The target is a redoxin domain-containing protein from Chitinophagaceae, and its partner is a 77-residue minibinder. The site is a short helical stretch and the loops around it. Every structure and binding outcome here comes from prediction, and none has been measured.

Target sequence: MKKILFIIAGLLSSFMALQATPPGKLKIYLFLQSQCPCIYNHKETFGSLIKNYGDKVNFTAVFTDSKESNTAMQHLIHDLGWNLPYIKDNHHQLVQQLQPAVSTDCVLVDNRGNVLYKGAIDDGPMNMGTVKHFYLKDALEAYLHHLPIKISTAKGLGCFLQ

Starting binder: SEEERERRKEEIKRELRRRFVEEAKKRGLEPRIDKVEVLNLEDLKGIPVLVKFKNGSRLYLMAKNQEEAVEIFKKIR

Co-folded model of the target and the binder:
């Protein structure tokens, strides 16, 4: 009887430990260069995501050019009217890890580090400024509703990463 | 010189606008385009372009040279 009781207590402790670690927020990384104007194609779409999903998603702007000044990064984010943290990717650590193709590429990462979506924010640049496919938003919504992500990558219009 | 630099900027703006209009005509898109602007060329590290459409939409692009700018524009639907 005492040996059976210890086994049950051990199993409950394991289940409690597994459930006692709540998942962190989703992450969205946006790769930028302050001298590349292409992000302005996405000002409205990405701005809406920051506003509407800030409680579920940690947004970070990642500036990839080693020559970025703090003033240049701040001015771009201010001109976009966005409220999110921004960092400079020293030594391209995030670029190497997440492998964006061009500036304006975004990467959606779950709380376990899995990449759920990588690529263009939307297809507005390819449709004369009219967004027909909200690639990032659709991937985020599918994940939040426990639905399969139908489009996990899309090519964007941006600058080559410095 | 400053004069030479300004002349180069104006030539780039004029030639790129001409090439975009020519390409738009070939594709039947000219009636949808309001104007083509070349943005600040202060350092001339590339050609930042703004295309304004008659519906109020905008396309921002960056190209290394005029040829690349036209090739990017050819991909626009």
């Amino acid at each position: 009887m005492k040996k059976i009781l210890f086994i049950i207590a051990g199993l409950l402790s394991s289940f409690m430990a597994l459930q006692a670690t709540p998942p962190g927020k989703l992450k969205i990384y946006l790769f930028l260069q302050s001298q590349c104007p292409c992000i302005y194609n996405h000002k409205e779409t990405f701005g809406s995501l920051i506003k509407n999903y800030g409680d579920k998603v940690n947004f970070t702007a990642v500036f990839t050019d080693s020559k970025e000044s703090n003033t240049a990064m701040q001015h771009l984010i201010h001109d976009l009217g966005w409220n999110l943290p921004y960092i400079k990717d020293n030594h391209h650590q995030l670029v190497q890890q997440l492998q964006p193709a061009v500036s304006t590429d975004c990467v959606l990462v779950d709380n376990r580090g899995n990449v759920l979506y990588k690529g263009a924010i939307d297809d507005g640049p390819m449709n004369m400024g009219t967004v027909k496919h909200f690639y990032l938003k659709d991937a985020l919504e599918a994940y939040l509703h426990h639905l399969p992500i139908k489009i996990s990558t899309a090519k964007g219009l941006g600058c080559f990463l410095q | 010189s400053e004069e030479e630099r300004e002349r180069r900027k104006e030539e780039i703006k004029r030639e790129l606008r001409r090439r975009f209009v020519e390409e738009a005509k070939k594709r039947g898109l000219e009636p949808r385009i309001d104007k083509v602007e070349v943005l600040n060329l202060e350092d001339l590290k590339g050609i930042p372009v703004l295309v304004k459409f008659k519906n109020g939409s905008r396309l921002y692009l960056m190209a290394k040279n005029q040829e690349e700018a036209v090739e990017i524009f050819k991909k626009i639907r």

At the outset, the binder's second and third strands and nearby loops cover two patches of the target. One centres on Pro37, Tyr40 and Asn41, and the other on the loop carrying Pro125, Met126 and Met128. Each mutant is made from the running best and compared with it.

Bearing p.Tyr60Leu, the binder is predicted to bind much less strongly. Tyr60, on the third strand, lies against the target's Pro37, Tyr40 and Asn41, with a backbone hydrogen bond to Asn41. The mutant cannot be placed reliably, which suggests that leucine is no substitute for the broad aromatic ring.

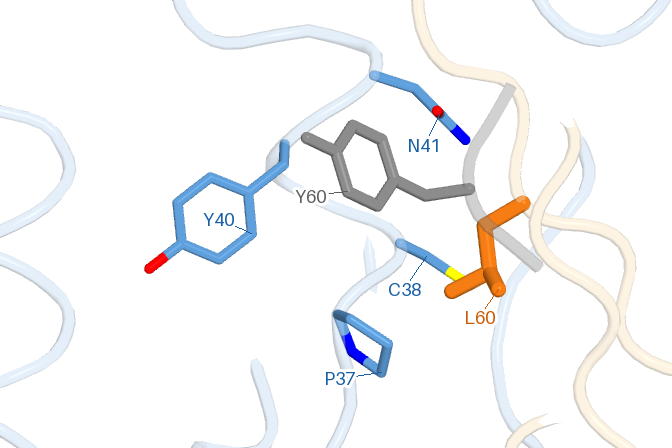
The p.Tyr60Leu site, with the old side chain gray, the new one orange, and target Pro37, Cys38, Tyr40 and Asn41 blue. Throughout, dashed lines are the polar contacts of just the one model drawn; the text counts only contacts that most of the models share.

Taken on its own, p.Ser57Tyr appears to favor binding in the model. Serine at this third-strand position only grazes the target's Met128. Tyrosine reaches across Met128 and Gly129 and hydrogen-bonds to the Gly129 backbone, plausibly securing that loop. This mutant becomes the running best.

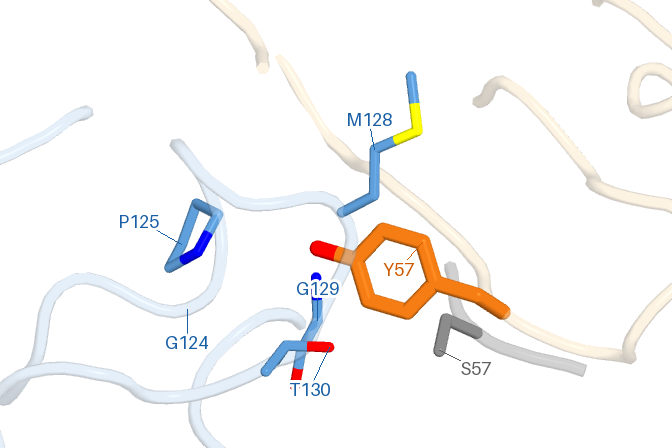
The p.Ser57Tyr site beside target Pro125, Met128 and Gly129.

Following p.Leu41Pro and p.Phe53Leu, the binder is expected to bind far less tightly. Leu41 sits in a loop without a lasting target contact, while Phe53, on the second strand, rests on the target's Met128. No dependable complex emerges, and possible strain from proline cannot be separated from loss of the ring.

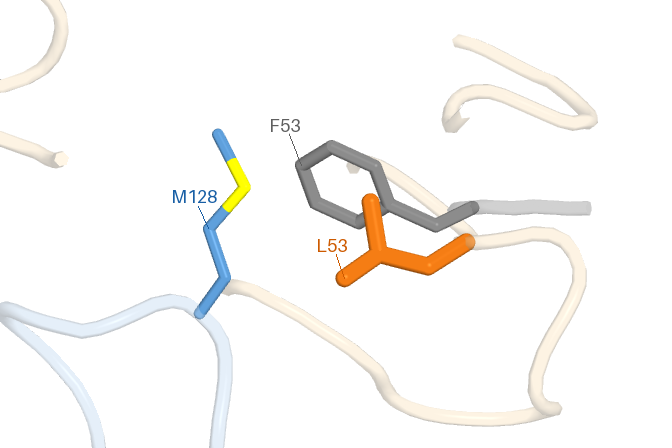
The p.Phe53Leu site and target Met128, with the mutant laid onto the earlier pose.

With p.Pro48Gly, p.Phe53Leu and p.Ile76Val on the binder, computed affinity falls far below the running best. The original residues meet the target at Pro37, at Met128, and at Met126 and Met128, respectively. Trimming three nonpolar contacts together may be too much, but the mutant's placement is too uncertain to tell.

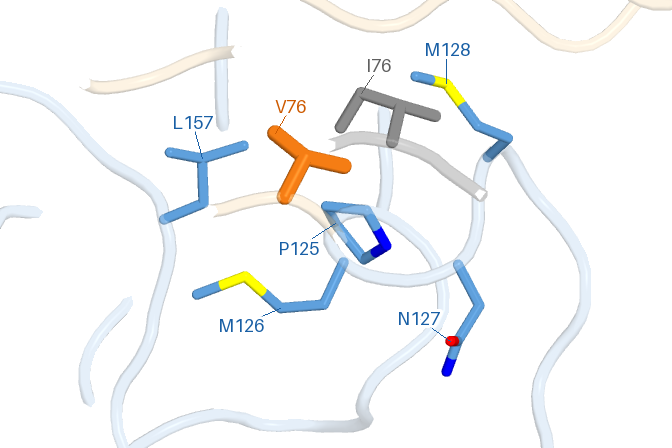
The p.Ile76Val site with target Pro125, Met126, Met128 and Leu157.

Introducing p.Leu59Val and p.Ile76Val sharply lowers predicted binding. Leu59, on the third strand, covers the target's Pro125, and Ile76, in the binder's tail, lies against the two nearby methionines. Each valine is a carbon smaller, which could loosen the hold on this loop, though there is no trustworthy structure to inspect.

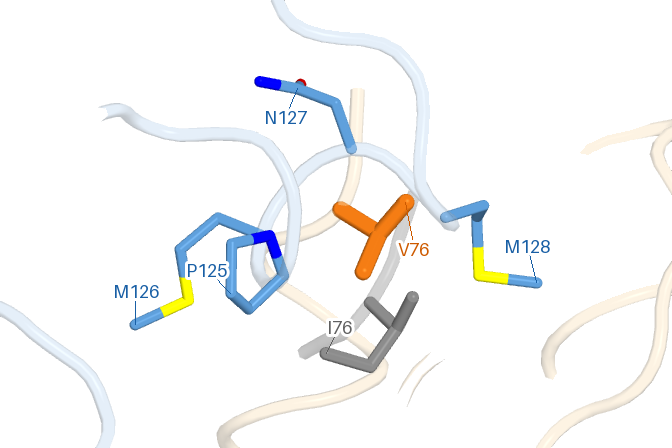
The p.Ile76Val site beside the target loop from Pro125 to Met128.

The p.Leu61Phe mutant should, by prediction, bind about as well as the running best. Leu61, on the third strand, skims the target's Pro37, Cys38 and Leu157, whereas phenylalanine settles on Leu157 alone. One firmer contact seems to offset the light ones lost, and leucine stays.

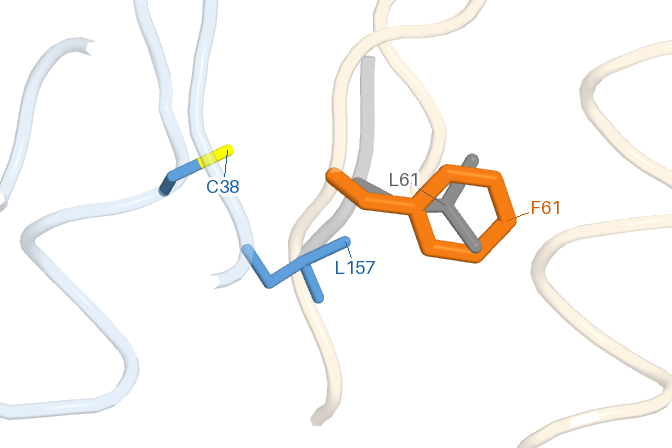
The p.Leu61Phe site with target Cys38 and Leu157.

Bearing p.Phe53Leu, p.Leu59Val and p.Ile76Val, the binder is modelled as binding much less strongly. All three shrink side chains that face the target's Pro125, Met126 or Met128, and the binder no longer docks convincingly. The loss cannot be assigned to any one of them.

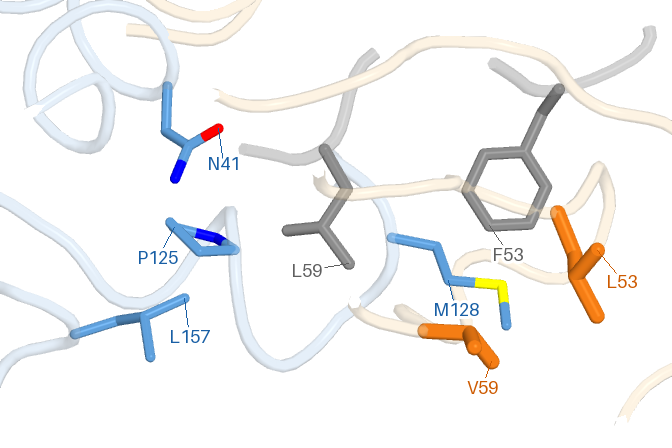
The p.Leu59Val and p.Phe53Leu sites, laid onto the earlier pose, with target Asn41, Pro125, Met128 and Leu157.

Taken together, p.Lys52Phe and p.Leu59Val appear strongly to disfavor computed binding. Position 52, on the second strand, has no persistent target contact with either side chain. Val59 still meets the target's Pro125, and binder Leu61 even gains contact with Leu157, so the contacts do not explain the drop.

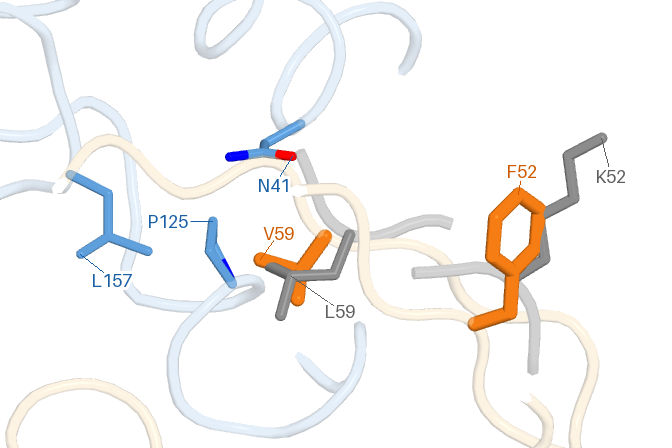
The p.Leu59Val and p.Lys52Phe sites with target Asn41, Pro125 and Leu157.

Following p.Leu59Ala and p.Tyr60Gly, the binder is predicted to hold the target far less tightly. The pair strips away most of the surface that meets Pro125 and the helical patch, and no clear binding mode remains. Glycine may also destabilize the strand.

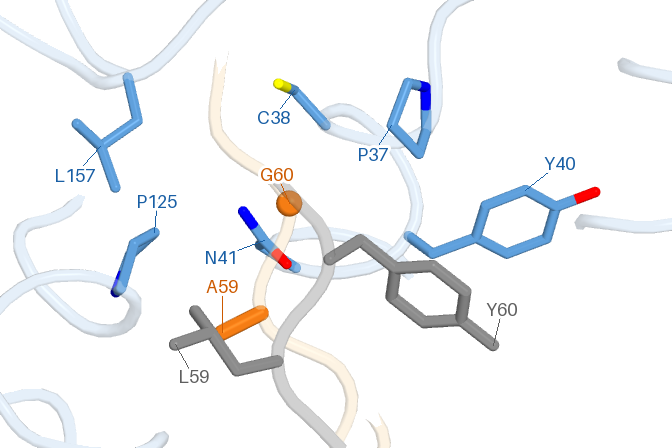
The p.Tyr60Gly and p.Leu59Ala sites with target Pro37, Tyr40, Asn41 and Pro125.

With p.Leu59Phe and p.Tyr60Pro, modelled affinity is greatly decreased relative to the running best. Phenylalanine may crowd the target's Pro125, while proline removes both the ring facing the helical patch and a backbone NH, a poor trade in a strand. These are inferences, since the mutant has no reliable placement.

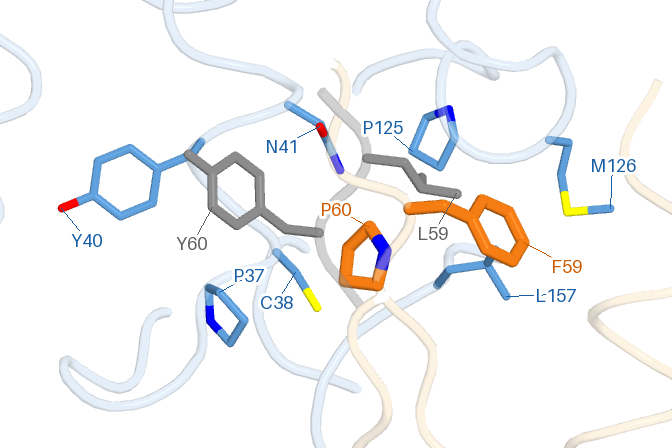
The p.Tyr60Pro and p.Leu59Phe sites with target Pro37, Tyr40, Asn41 and Pro125.

Introducing p.Leu44Val, p.Tyr57Gly and p.Ile76Val raises predicted binding. In a binder loop, Val44 meets the target's Gln35, where leucine had no regular partner. Gly57 gives up the tyrosine's hydrogen bond and only brushes Met128 and Gly129, while Val76 keeps Met128 but loses Met126. The new contact may outweigh these losses, though no mutation is isolated. All three pass into the running best.

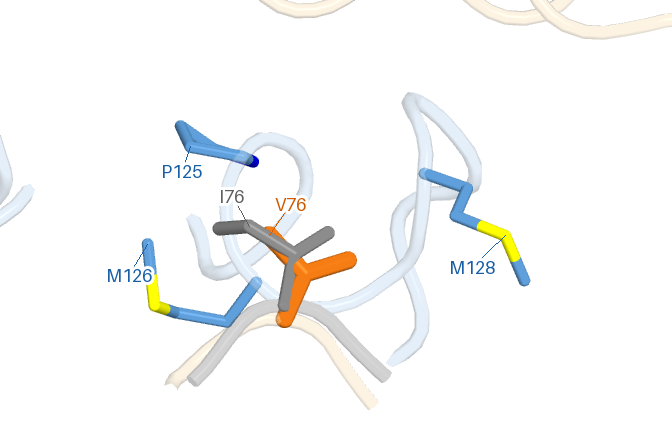
The p.Ile76Val site with target Pro125, Met126 and Met128.

The mutant combining p.Arg58His, p.Leu61Ile and p.Lys75Glu is expected to bind far less tightly than the running best. On the third strand, position 58 shifts its glancing contacts from the target's Asn41, Met128 and Gly129 to Tyr40 and Asn41, and position 61 retains only a touch on Leu157. Position 75, in the second helix, grazes Met126 either way. Such faint contacts explain little, though the shift toward negative charge might matter.

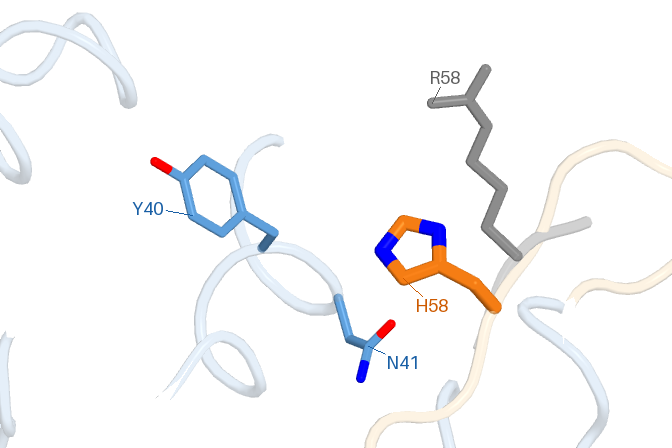
The p.Arg58His site beside target Tyr40 and Asn41.

Bearing p.Pro48Gly alone, the binder is computed to bind much less strongly. Pro48, on the second strand, sits against the target's Pro37, and glycine loses that contact. Replacing the most constrained residue with the most flexible may also loosen the local backbone.

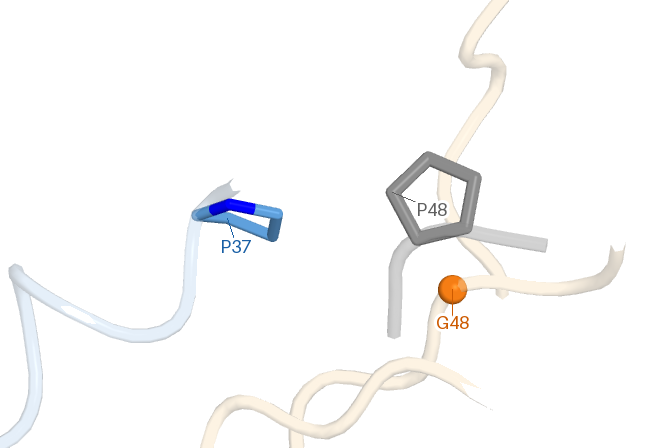
The p.Pro48Gly site beside target Pro37.

Taken as a pair, p.Phe53Leu and p.Gly57Ser appear to favor binding in the model. Leu53 keeps the contact with the target's Met128, and Ser57 merely brushes Gly129. The larger changes lie along the third strand, where Leu59 gains the target's Met128, Leu61 gains Pro125, and Met62 exchanges Pro37 for Cys38. Both mutations are carried forward.

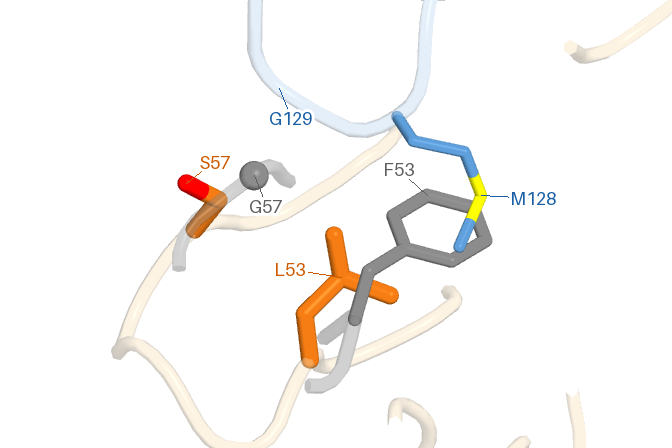
The p.Phe53Leu and p.Gly57Ser sites with target Met128 and Gly129.

Following p.Leu41Val and p.Glu42His, predicted binding is far weaker. In the running best, loop residue Leu41 now rests on the target's Pro37, but valine meets Gln35 instead. Position 42 skims Gln35 either way, and binder Leu61 loses Pro125. Valine's shorter reach is a plausible cause, though histidine may contribute.

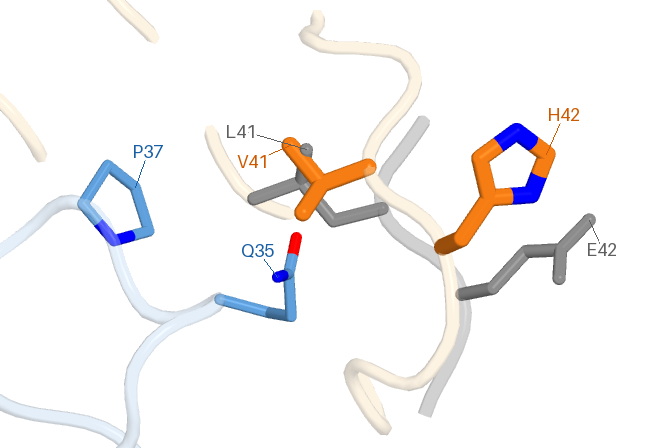
The p.Leu41Val and p.Glu42His sites with target Gln35 and Pro37.

With p.Leu53Phe on the binder, computed affinity drops steeply relative to the running best. Either side chain contacts the target's Met128, but phenylalanine undoes the recent gains of Leu59, Leu61 and Met62, and returns Pro48 and Met62 to the target's Pro37. This isolates position 53, where the smaller leucine probably lets the neighbouring strand seat better. The earlier unfavorable mutants containing Leu53 all carried other mutations and a different background.

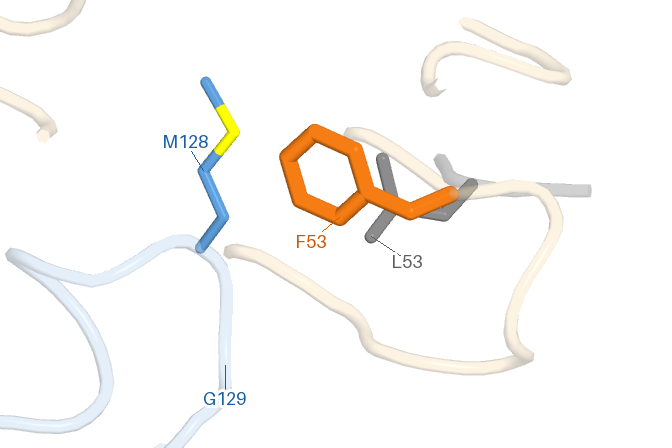
The p.Leu53Phe site with target Met128 and Gly129.

Introducing p.Leu41Glu and p.Asp43Asn greatly lowers modelled binding. Glu41 leaves the target's Pro37 and scarcely reaches Gln35. In the same loop, Asp43 has a salt bridge to the target's Lys67 and a backbone hydrogen bond to Gln162, and neutral asparagine keeps neither. Binder Leu61 loses Pro125 and Met62 loses Cys38 and Gly158, although Pro48 and Met62 regain Pro37. Either mutation could be responsible.

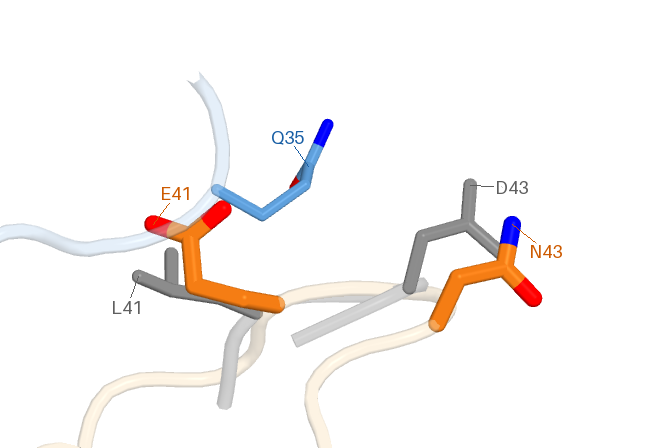
The p.Asp43Asn and p.Leu41Glu sites with target Gln35, the old binder laid onto the new pose.

The best design overall is therefore the one reached with p.Phe53Leu and p.Gly57Ser. With position 57 back at serine, it differs from the start by p.Leu44Val, p.Phe53Leu and p.Ile76Val. Its interface is confidently modelled, and it is predicted to bind far better than the starting binder.

Final binder: SEEERERRKEEIKRELRRRFVEEAKKRGLEPRIDKVEVLNLEDVKGIPVLVKLKNGSRLYLMAKNQEEAVEIFKKVR

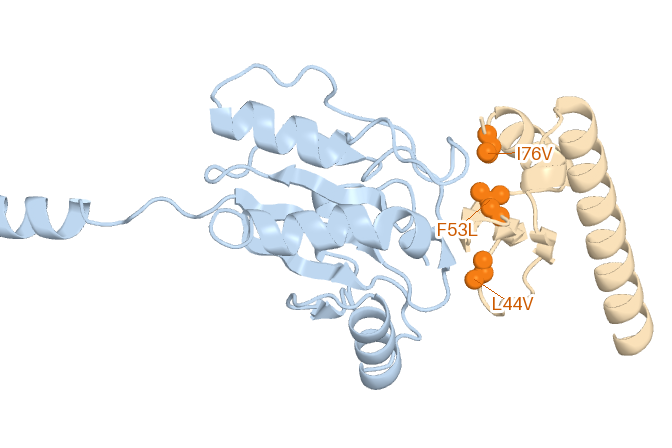
The final complex, with the target pale blue, the binder pale orange, and side chains that differ from the start as orange spheres.

For this target, the predictions favor a largely hydrophobic binder strand spanning both patches. That means an aromatic Tyr60 against Pro37, Tyr40 and Asn41, leucines at 59 and 61 over Pro125, and a flexible Met62 reaching Cys38, Gly158 and Cys159. Around the target's Met128, they prefer leucine to phenylalanine at 53 in the final setting and accept valine at 76, with Arg77 bonding backbone to backbone with Met126. Tyrosine at 57 helps in the starting background but is dispensable. In the binder's loop, the favored combination is Leu41 on Pro37, Val44 on Gln35 and an acidic Asp43 facing Lys67.

The clearest things to avoid are leucine at 60, glycine at 48 and a return to phenylalanine at 53. Every mutant that replaces Leu41 or Leu59 is also predicted to bind much more weakly, though always alongside other mutations, so both leucines are best kept.